# Reshaping a nanobody against a bacterial C_GCAxxG_C_C family protein

The surface this nanobody covers is mostly helical. Near the target's N-terminus, a helix runs into a short loop carrying an aspartate, and neighbouring helices surround it with a mixture of polar and hydrophobic side chains. The target is a bacterial protein of the C_GCAxxG_C_C family, and the 123-residue binder meets it with all three CDR loops.

Target sequence: MSRVSQAVELFQQDCACSQAILATYGETLGLDRNRALRLATGFAGGMRMGETCGAVTGALMVLGLRHGGDHSGTRRGRDAVYAAVQQFTSRFQQRNGSVICKDLLGCDISTPEGMQTARQQNLFKTKCTRMVQDAAEILEDMAPGLPPRHD

Starting nanobody: QVKLEESGGGSVQAGGSLRLSCAASGHLFNVLGMGWFRQVPGKEREGVARIGRWMGITWYADSVRDRFTISQDNAKNTVYLQMNSLKLEDTAIYYCTLRRLKPSRDIEFERVWGQGTQVTVSS

The predicted pose of the binder on its target:
């Protein structure tokens, strides 16, 4: 099973979008899955405010792990992480039009009315699943030195 | 070790209501969600309702939609199933279940089951 499929499956098995991304991609970068789930919790639901999508914030945490390593305290290390973040968010915006949860869903799930709308319109199964898939695909496309997808 | 304790089952006449409860205890790390299955003797267990721990996303079987409501109290690690407008065909053993991510290198899921509680609907 591909890592993109694993991230989507975690989301479909009731992980939050931020948890699905960080637990899938963080493990190969030294972050165990229990800690990934706990760390990513607060980013779910657009950081509980309908703001930045959890699939995006989960990916940003992966980029920090991927590029931040032993160089995180240096200007070069910070610049590398910042550039990766800008590239990721640009690609995500090109695919989806926004990085903001309430824009992506068309409702604000931090409110009772928005949550009910999302449930009634099945937005978690449709739009949020696509957001997790897109974030995972972009992370894979950006990965330096990874072997090509299995042919 | 995780343990699930169900309560609230029993007998009720058609059209009536029951509320099931399920409390989880033990090692609850990596729990993704909780829910209910039911089983009529001689048939396979079928999903009834579930709720995701983190986003509160709910799912219902078509046969119970709009009659049953699942809710959770995460501080108590407890889920509730409010069953309204009960029908004869709702008679079954109801099993509480939870799903968690196993602590392994591969993504693997584990399901834990309660002992079941009988719900009997009579005319």
């Amino acid at each position: 099973m591909s890592r993109v499929s694993q991230a989507v499956e975690l989301f479909q098995q009731d992980c939050a979008c931020s948890q699905a991304i960080l637990a899938t991609y963080g493990e190969t970068l030294g972050l165990d899955r229990n800690r990934a789930l706990r760390l990513a919790t607060g980013f779910a639901g657009g950081m509980r405010m309908g703001e930045t999508c959890g699939a995006v914030t989960g990916a940003l945490m992966v980029l920090g792990l991927r590029h931040g390593g032993d160089h995180s305290g240096t200007r070069r290390g910070r610049d590398a992480v910042y550039a990766a973040v800008q590239q990721f968010t640009s690609r995500f915006q090109q695919r989806n039009g926004s990085v903001i949860c309430k824009d992506l869903l068309g409702c604000d799930i931090s409110t009772p009315e928005g949550m009910q709308t999302a449930r009634q319109q099945n937005l978690f199964k449709t739009k949020c699943t696509r957001m997790v898939q897109d974030a995972a695909e972009i992370l894979e496309d950006m990965a330096p030195g990874l072997p090509p997808r299995h042919d | 070790q995780v343990k699930l304790e169900e309560s609230g089952g029993g007998s009720v006449q058609a059209g009536g209501s029951l509320r099931l409860s399920c409390a989880a205890s033990g090692h609850l790390f990596n729990v993704l969600g909780m829910g209910w299955f039911r089983q009529v003797p001689g048939k396979e267990r079928e999903g009834v309702a579930r709720i995701g721990r983190w986003m509160g996303i709910t799912w219902y079987a078509d046969s119970v939609r709009d009659r049953f409501t699942i809710s959770q109290d995460n501080a108590k690690n407890t889920v509730y199933l409010q069953m309204n407008s009960l029908k004869l065909e709702d008679t079954a053993i109801y099993y509480c279940t939870l799903r968690r991510l196993k602590p392994s290198r591969d993504i693997e899921f584990e399901r834990v089951w309660g002992q079941g509680t009988q719900v009997t609907v009579s005319s």

Every structure and binding outcome described here is computed rather than measured. Residues are numbered sequentially along each chain, not by an antibody scheme. Each mutant is built on and compared with the parent sequence, meaning the best design up to that point.

## 1. R99K

Binder Arg99, in CDR3, forms a salt bridge with target Asp14 and hydrogen-bonds to the side chain and backbone of target Gln13. Checked in silico, R99K looks like an upgrade, and it enters the parent sequence.

Lysine keeps the salt bridge and the side-chain hydrogen bond but drops the backbone one. The contacts alone don't explain the gain, though a slimmer cation may fit more easily here.

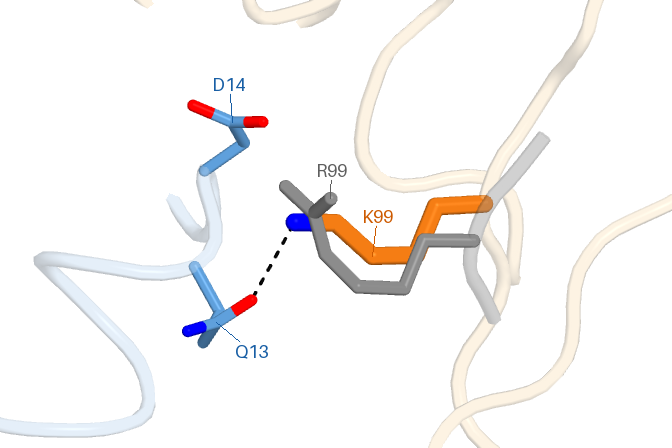
R99K beside target Gln13 and Asp14, with the old side chain in gray, the new one in orange and target residues in blue. Each close-up shows one of several predicted models, with close polar atoms joined by dashes; some don't hold up in repeat predictions, and the text doesn't count them.

## 2. I107V

Further along CDR3, Ile107 rests on Gln6 and Leu10 of the target's first helix. Following I107V, the complex shows essentially unchanged predicted binding, so isoleucine stays.

Valine reaches both residues and target Glu9 as well. The extra methylene of isoleucine seems dispensable.

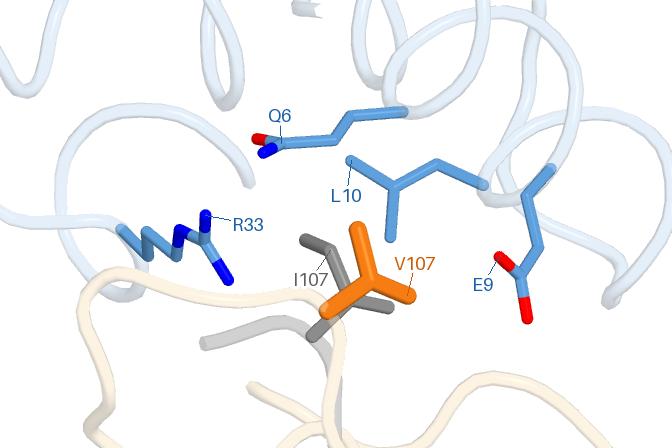
I107V with target Gln6, Glu9, Leu10 and Arg33.

## 3. W54V

Trp54, in CDR2, lies against target Gln19 and Thr41 and hydrogen-bonds to the glutamine. Compared with the parent sequence, the binder carrying W54V shows a large gain in predicted affinity. The mutation is carried forward.

Valine gives up the hydrogen bond but still touches both residues and adds target Ala16. Elsewhere, binder Lys99 settles against target Gln13, while binder Phe29 leaves target Arg38. The indole is probably too bulky for this spot, and a compact hydrophobic group may let the loop seat better.

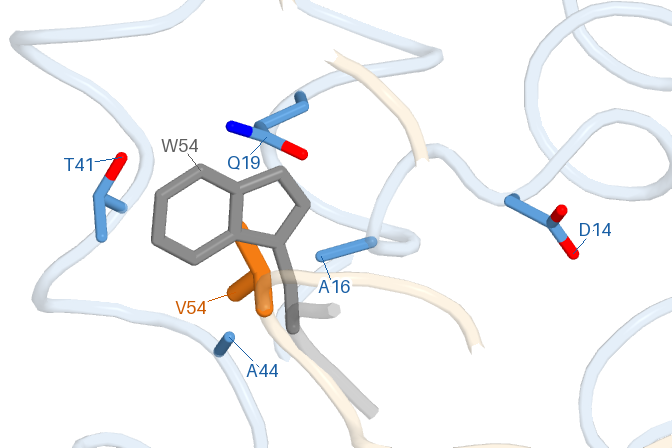
W54V among target Asp14, Ala16, Gln19, Thr41 and Ala44.

## 4. N30S+I57H

Asn30, in CDR1, hydrogen-bonds to target Asn34 and touches Leu37, while Ile57, in CDR2, leans on target Phe124. The N30S+I57H mutant is predicted to associate far less readily than the parent sequence and is set aside.

Ser30 keeps the hydrogen bond but loses the packing. His57 contacts target Phe11, Asp14 and Phe124 and bonds to the Cys15 backbone, while binder Ser104 loses its backbone bond to target Arg33. Burying a polar ring beside phenylalanines may cost more than the new contacts return, but the two mutations cannot be separated.

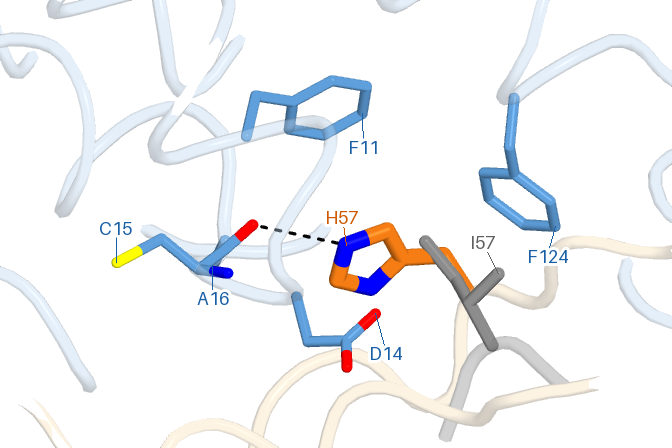
I57H with target Phe11, Asp14, Cys15, Ala16 and Phe124.

## 5. F29S+N30T

Binder Phe29 only grazes target Asn34, the residue to which its neighbour Asn30 hydrogen-bonds. F29S+N30T is modelled as probably looser than the parent sequence, and neither mutation is kept.

Ser29 now bonds to target Asn34 and touches Arg38, while Thr30 sits against target Asn34 and Leu37 without a hydrogen bond. Moving the bond along CDR1 apparently doesn't make up for what is lost, and either mutation could be responsible.

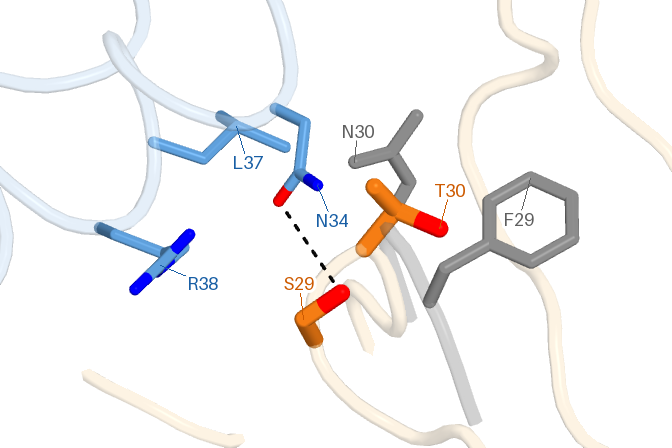
F29S+N30T beside target Asn34, Leu37 and Arg38.

## 6. G52Y

Gly52, in CDR2, makes only glancing contact with target Asp14. When G52Y puts an aromatic ring there, predicted binding worsens sharply, so glycine remains.

Tyrosine presses against Asp14 and hydrogen-bonds to it, but binder Arg50 loses its salt bridge to that same aspartate. The backbone bond from binder Gly56 to target Arg119 also goes. The ring most likely crowds the site, displacing interactions worth more than its own.

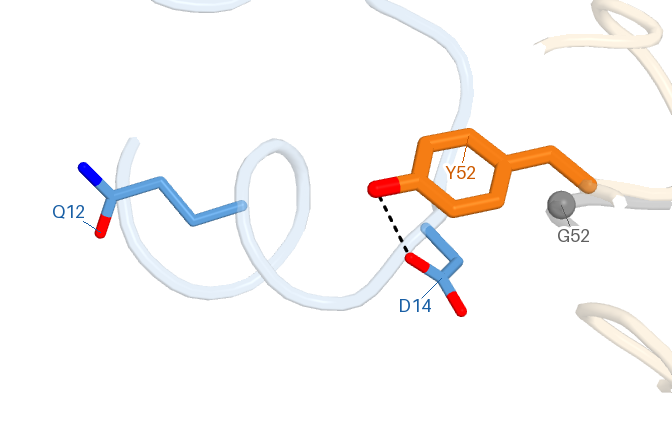
G52Y next to target Gln12 and Asp14.

## 7. N30T

Here binder Asn30, which contacts target Asn34 and Leu37, changes by itself. In silico, N30T looks like a downgrade and is not retained.

Threonine touches both residues but makes no hydrogen bond to Asn34, and binder Lys99 loses its salt bridge with target Asp14. A β-branched side chain may be a poor substitute for the amide. This mutation could also account for the result of F29S+N30T.

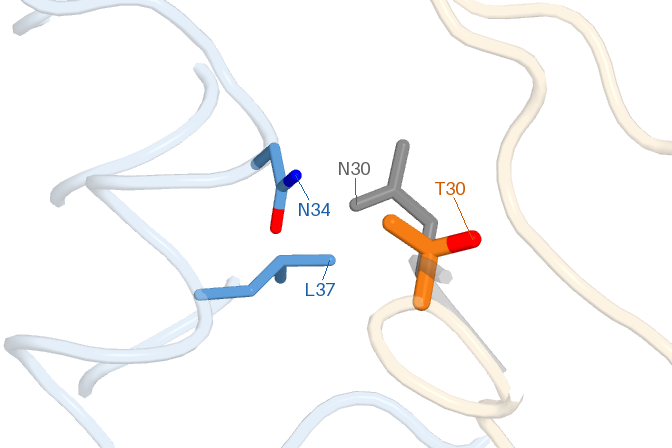
N30T with target Asn34 and Leu37.

## 8. R105F

Arg105, in CDR3, holds target Arg33 through a backbone hydrogen bond. Following R105F, the modelled complex shows impaired binding, and arginine stays.

The backbone bond survives and the ring lies against target Glu27, while binder Lys99 loses its packing on target Gln13. A plausible reading is that a positive charge suits the neighbourhood of a glutamate better than a phenyl ring does.

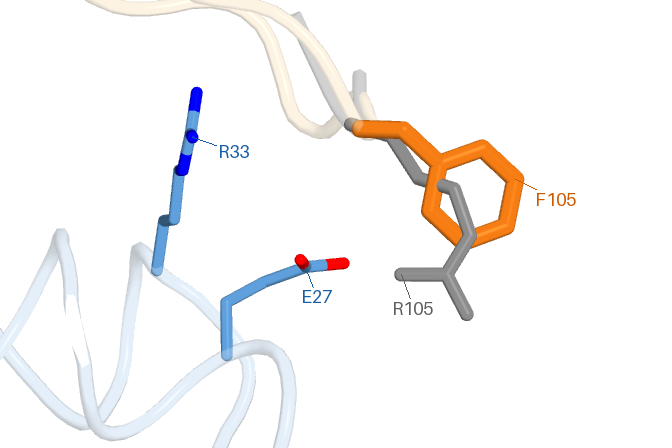
R105F near target Glu27 and Arg33.

## 9. N30L

N30L replaces the binder amide that bonds to target Asn34 with a hydrocarbon of similar shape. Relative to the parent sequence, this mutant shows a loss of computed affinity and is dropped.

Leucine still lies against target Asn34 and Leu37, but its side chain cannot hydrogen-bond. With no other contacts changing, the position appears to need some polarity as well as shape.

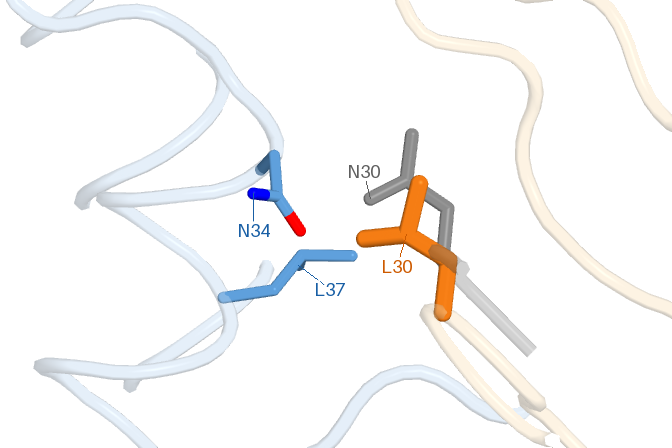
N30L against target Asn34 and Leu37.

## 10. G33S+E110Y

Neither Gly33 in CDR1 nor Glu110 in CDR3 has a persistent contact with the target. G33S+E110Y is predicted to be tighter than the parent sequence, and both mutations go forward.

Ser33 touches and hydrogen-bonds to target Asp14, and binder Leu32 and Arg50 close in on that residue too. Binder Lys99 trades its packing on target Gln13 for a bond to that residue's backbone, and binder Phe109 leaves target Leu10. Tyr110 makes no lasting contact. A small hydroxyl donating to the carboxylate is an attractive explanation, but removing the charge of Glu110 could also matter, so the credit belongs to the pair.

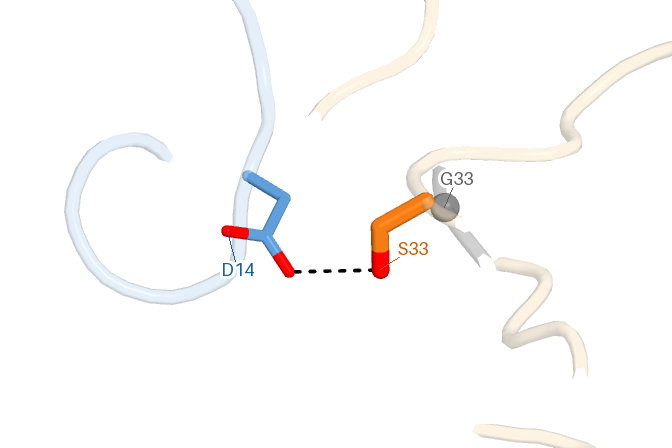
G33S beside target Asp14.

## 11. N30Q

In the new parent sequence, Asn30 still bonds to target Asn34 and touches Leu37. With N30Q lengthening the side chain by one carbon, predicted binding holds, and asparagine is left in place.

Glutamine retains only the Leu37 contact, so the bond to Asn34 is not essential, at least in this background. An unbranched polar amide may suit the site in a way that threonine and leucine do not.

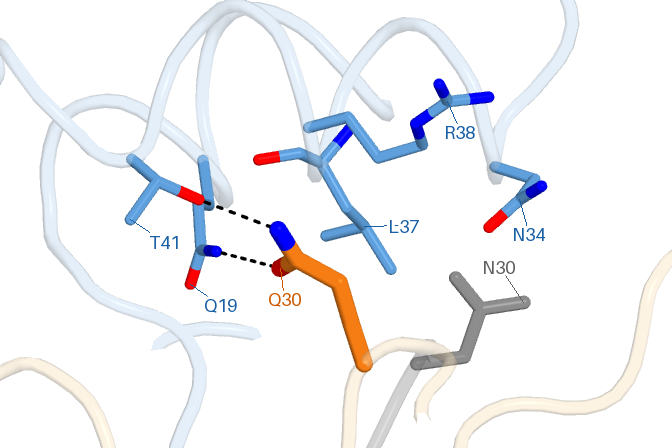
N30Q among target Gln19, Asn34, Leu37, Arg38 and Thr41.

## 12. L101N+I107T

In CDR3, Leu101 nestles among target Leu10, Arg33 and Leu37, and Ile107 covers target Gln6, Glu9 and Leu10. Checked computationally, L101N+I107T looks like a major downgrade, and the parent sequence stands.

Asn101 hydrogen-bonds to target Arg33 and Asn34 but leaves Leu10, and Thr107 merely brushes Arg33. Binder Arg105 also loses its backbone bond to that arginine. Stripping aliphatic cover from Leu10 is the likely cost, although each mutation's share is unknown.

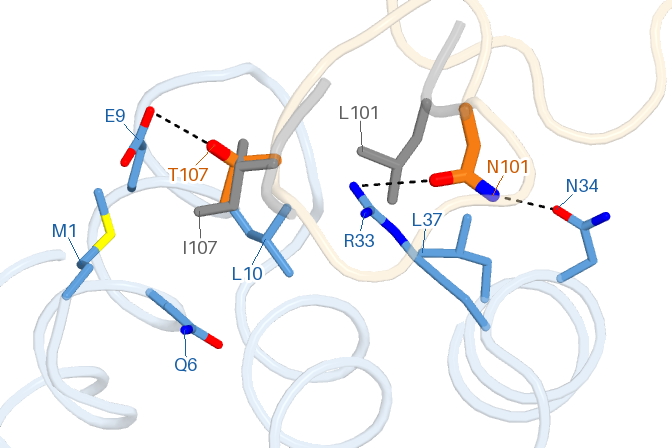
L101N+I107T with target Gln6, Glu9, Leu10, Arg33, Asn34 and Leu37.

## 13. K99W

Binder Lys99 now bonds to both the backbone and side chain of target Gln13 and pairs with Asp14. After K99W, the complex shows weaker predicted binding, so lysine is kept.

Tryptophan lies on Gln13 and hydrogen-bonds to it, but cannot form the salt bridge. Binder Phe109 gains contacts with target Glu9 and Leu10, while binder Asn30 loses its bond to target Asn34. The added packing apparently cannot replace a positive charge beside Asp14.

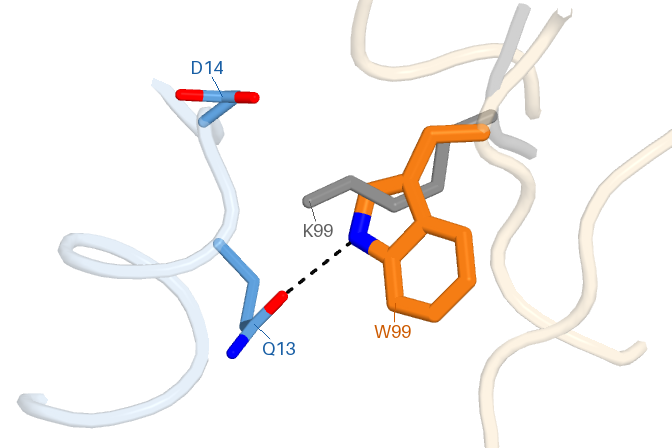
K99W beside target Gln13 and Asp14.

## 14. S33F+I57V

Binder Ser33 hydrogen-bonds to target Asp14, and binder Ile57 contacts target Phe11 and Phe124. Against the parent sequence, S33F+I57V shows a large loss of predicted affinity and is discarded.

The binder cannot be placed reliably on the target, so there are no new contacts to interpret. On chemical grounds, a phenyl ring replacing a hydroxyl beside a carboxylate is the more drastic change, but this mutant alone cannot assign the loss.

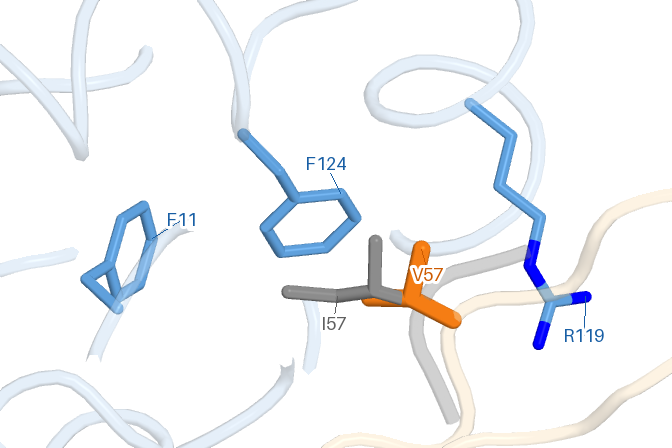
The I57V mutation of this pair, with target Phe11, Arg119 and Phe124.

## 15. I57V

I57V alone trims the binder side chain that touches target Phe11 and Phe124. This mutant is expected to associate about as readily as the parent sequence, which stays as it is.

Valine keeps Phe124 and lets go of Phe11 at no evident cost. That points to S33F as the main cause of the previous result.

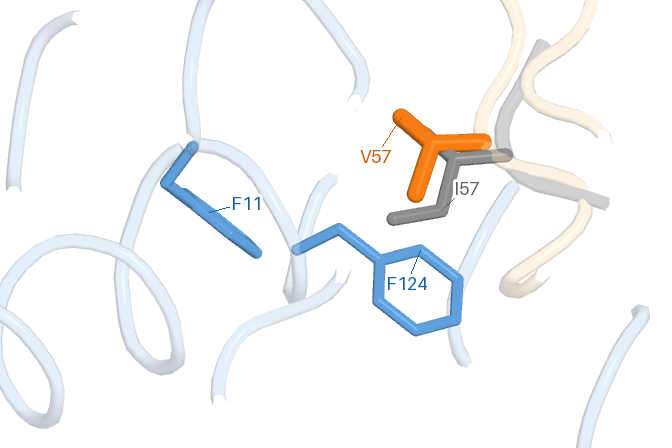
I57V with target Phe11 and Phe124.

## 16. L32E

Leu32, in CDR1, lies over target Asp14 and Cys15. L32E is modelled as far looser than the parent sequence and is not adopted.

No dependable binding geometry emerges. Presumably glutamate both removes a hydrophobic contact and brings a negative charge up against Asp14.

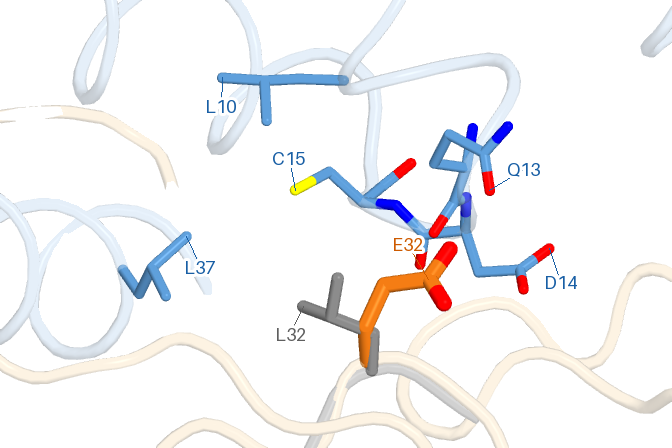
L32E laid onto the parent sequence's pose, with target Leu10, Gln13, Asp14, Cys15 and Leu37.

## The resulting design

The best design overall is G33S+W54V+R99K+E110Y. It has a confidently modelled interface and is predicted to bind far better than the starting nanobody.

Final sequence: QVKLEESGGGSVQAGGSLRLSCAASGHLFNVLSMGWFRQVPGKEREGVARIGRVMGITWYADSVRDRFTISQDNAKNTVYLQMNSLKLEDTAIYYCTLKRLKPSRDIEFYRVWGQGTQVTVSS

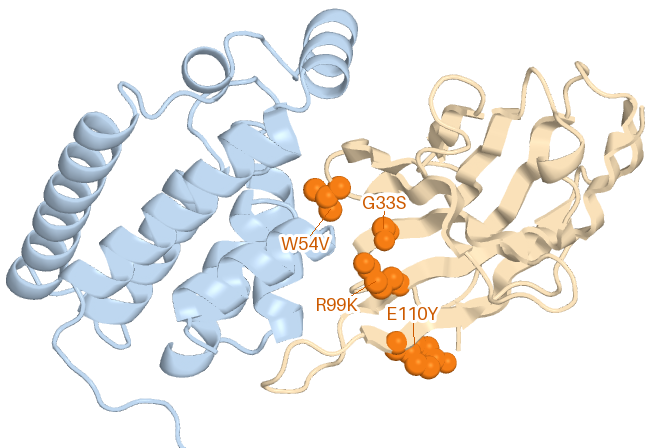
The whole final complex, with the target in pale blue, the binder in pale orange and the side chains that differ from the start as orange spheres.

## What this target wants from a binder

The predictions favor a binder organized around target Asp14. That means positive charges from binder Arg50 and Lys99, hydrophobic cover from Leu32, and small residues at 33 and 52. Ser33 adds a hydrogen bond, though its benefit is seen only together with Tyr110.

On either side, they favor modest hydrophobic side chains. In CDR2, Val54 suits target Ala16 and Thr41, while Met55 and either isoleucine or valine at 57 meet target Phe124. In CDR3, Leu101 and either isoleucine or valine at 107 cover target Leu10. Backbone hydrogen bonds tie binder Gly56 to target Arg119 and binder residues 104 to 106 to target Arg33. An amide is preferred at binder position 30, and arginine over phenylalanine at 105.

The changes to avoid, by these predictions, are aromatic bulk at binder positions 33, 52, 54 and 99, an acid at 32, and polar replacements at 101 and 107 together. A new hydrogen bond is unlikely to pay if it costs a salt bridge to Asp14 or the hydrophobic cover on Leu10.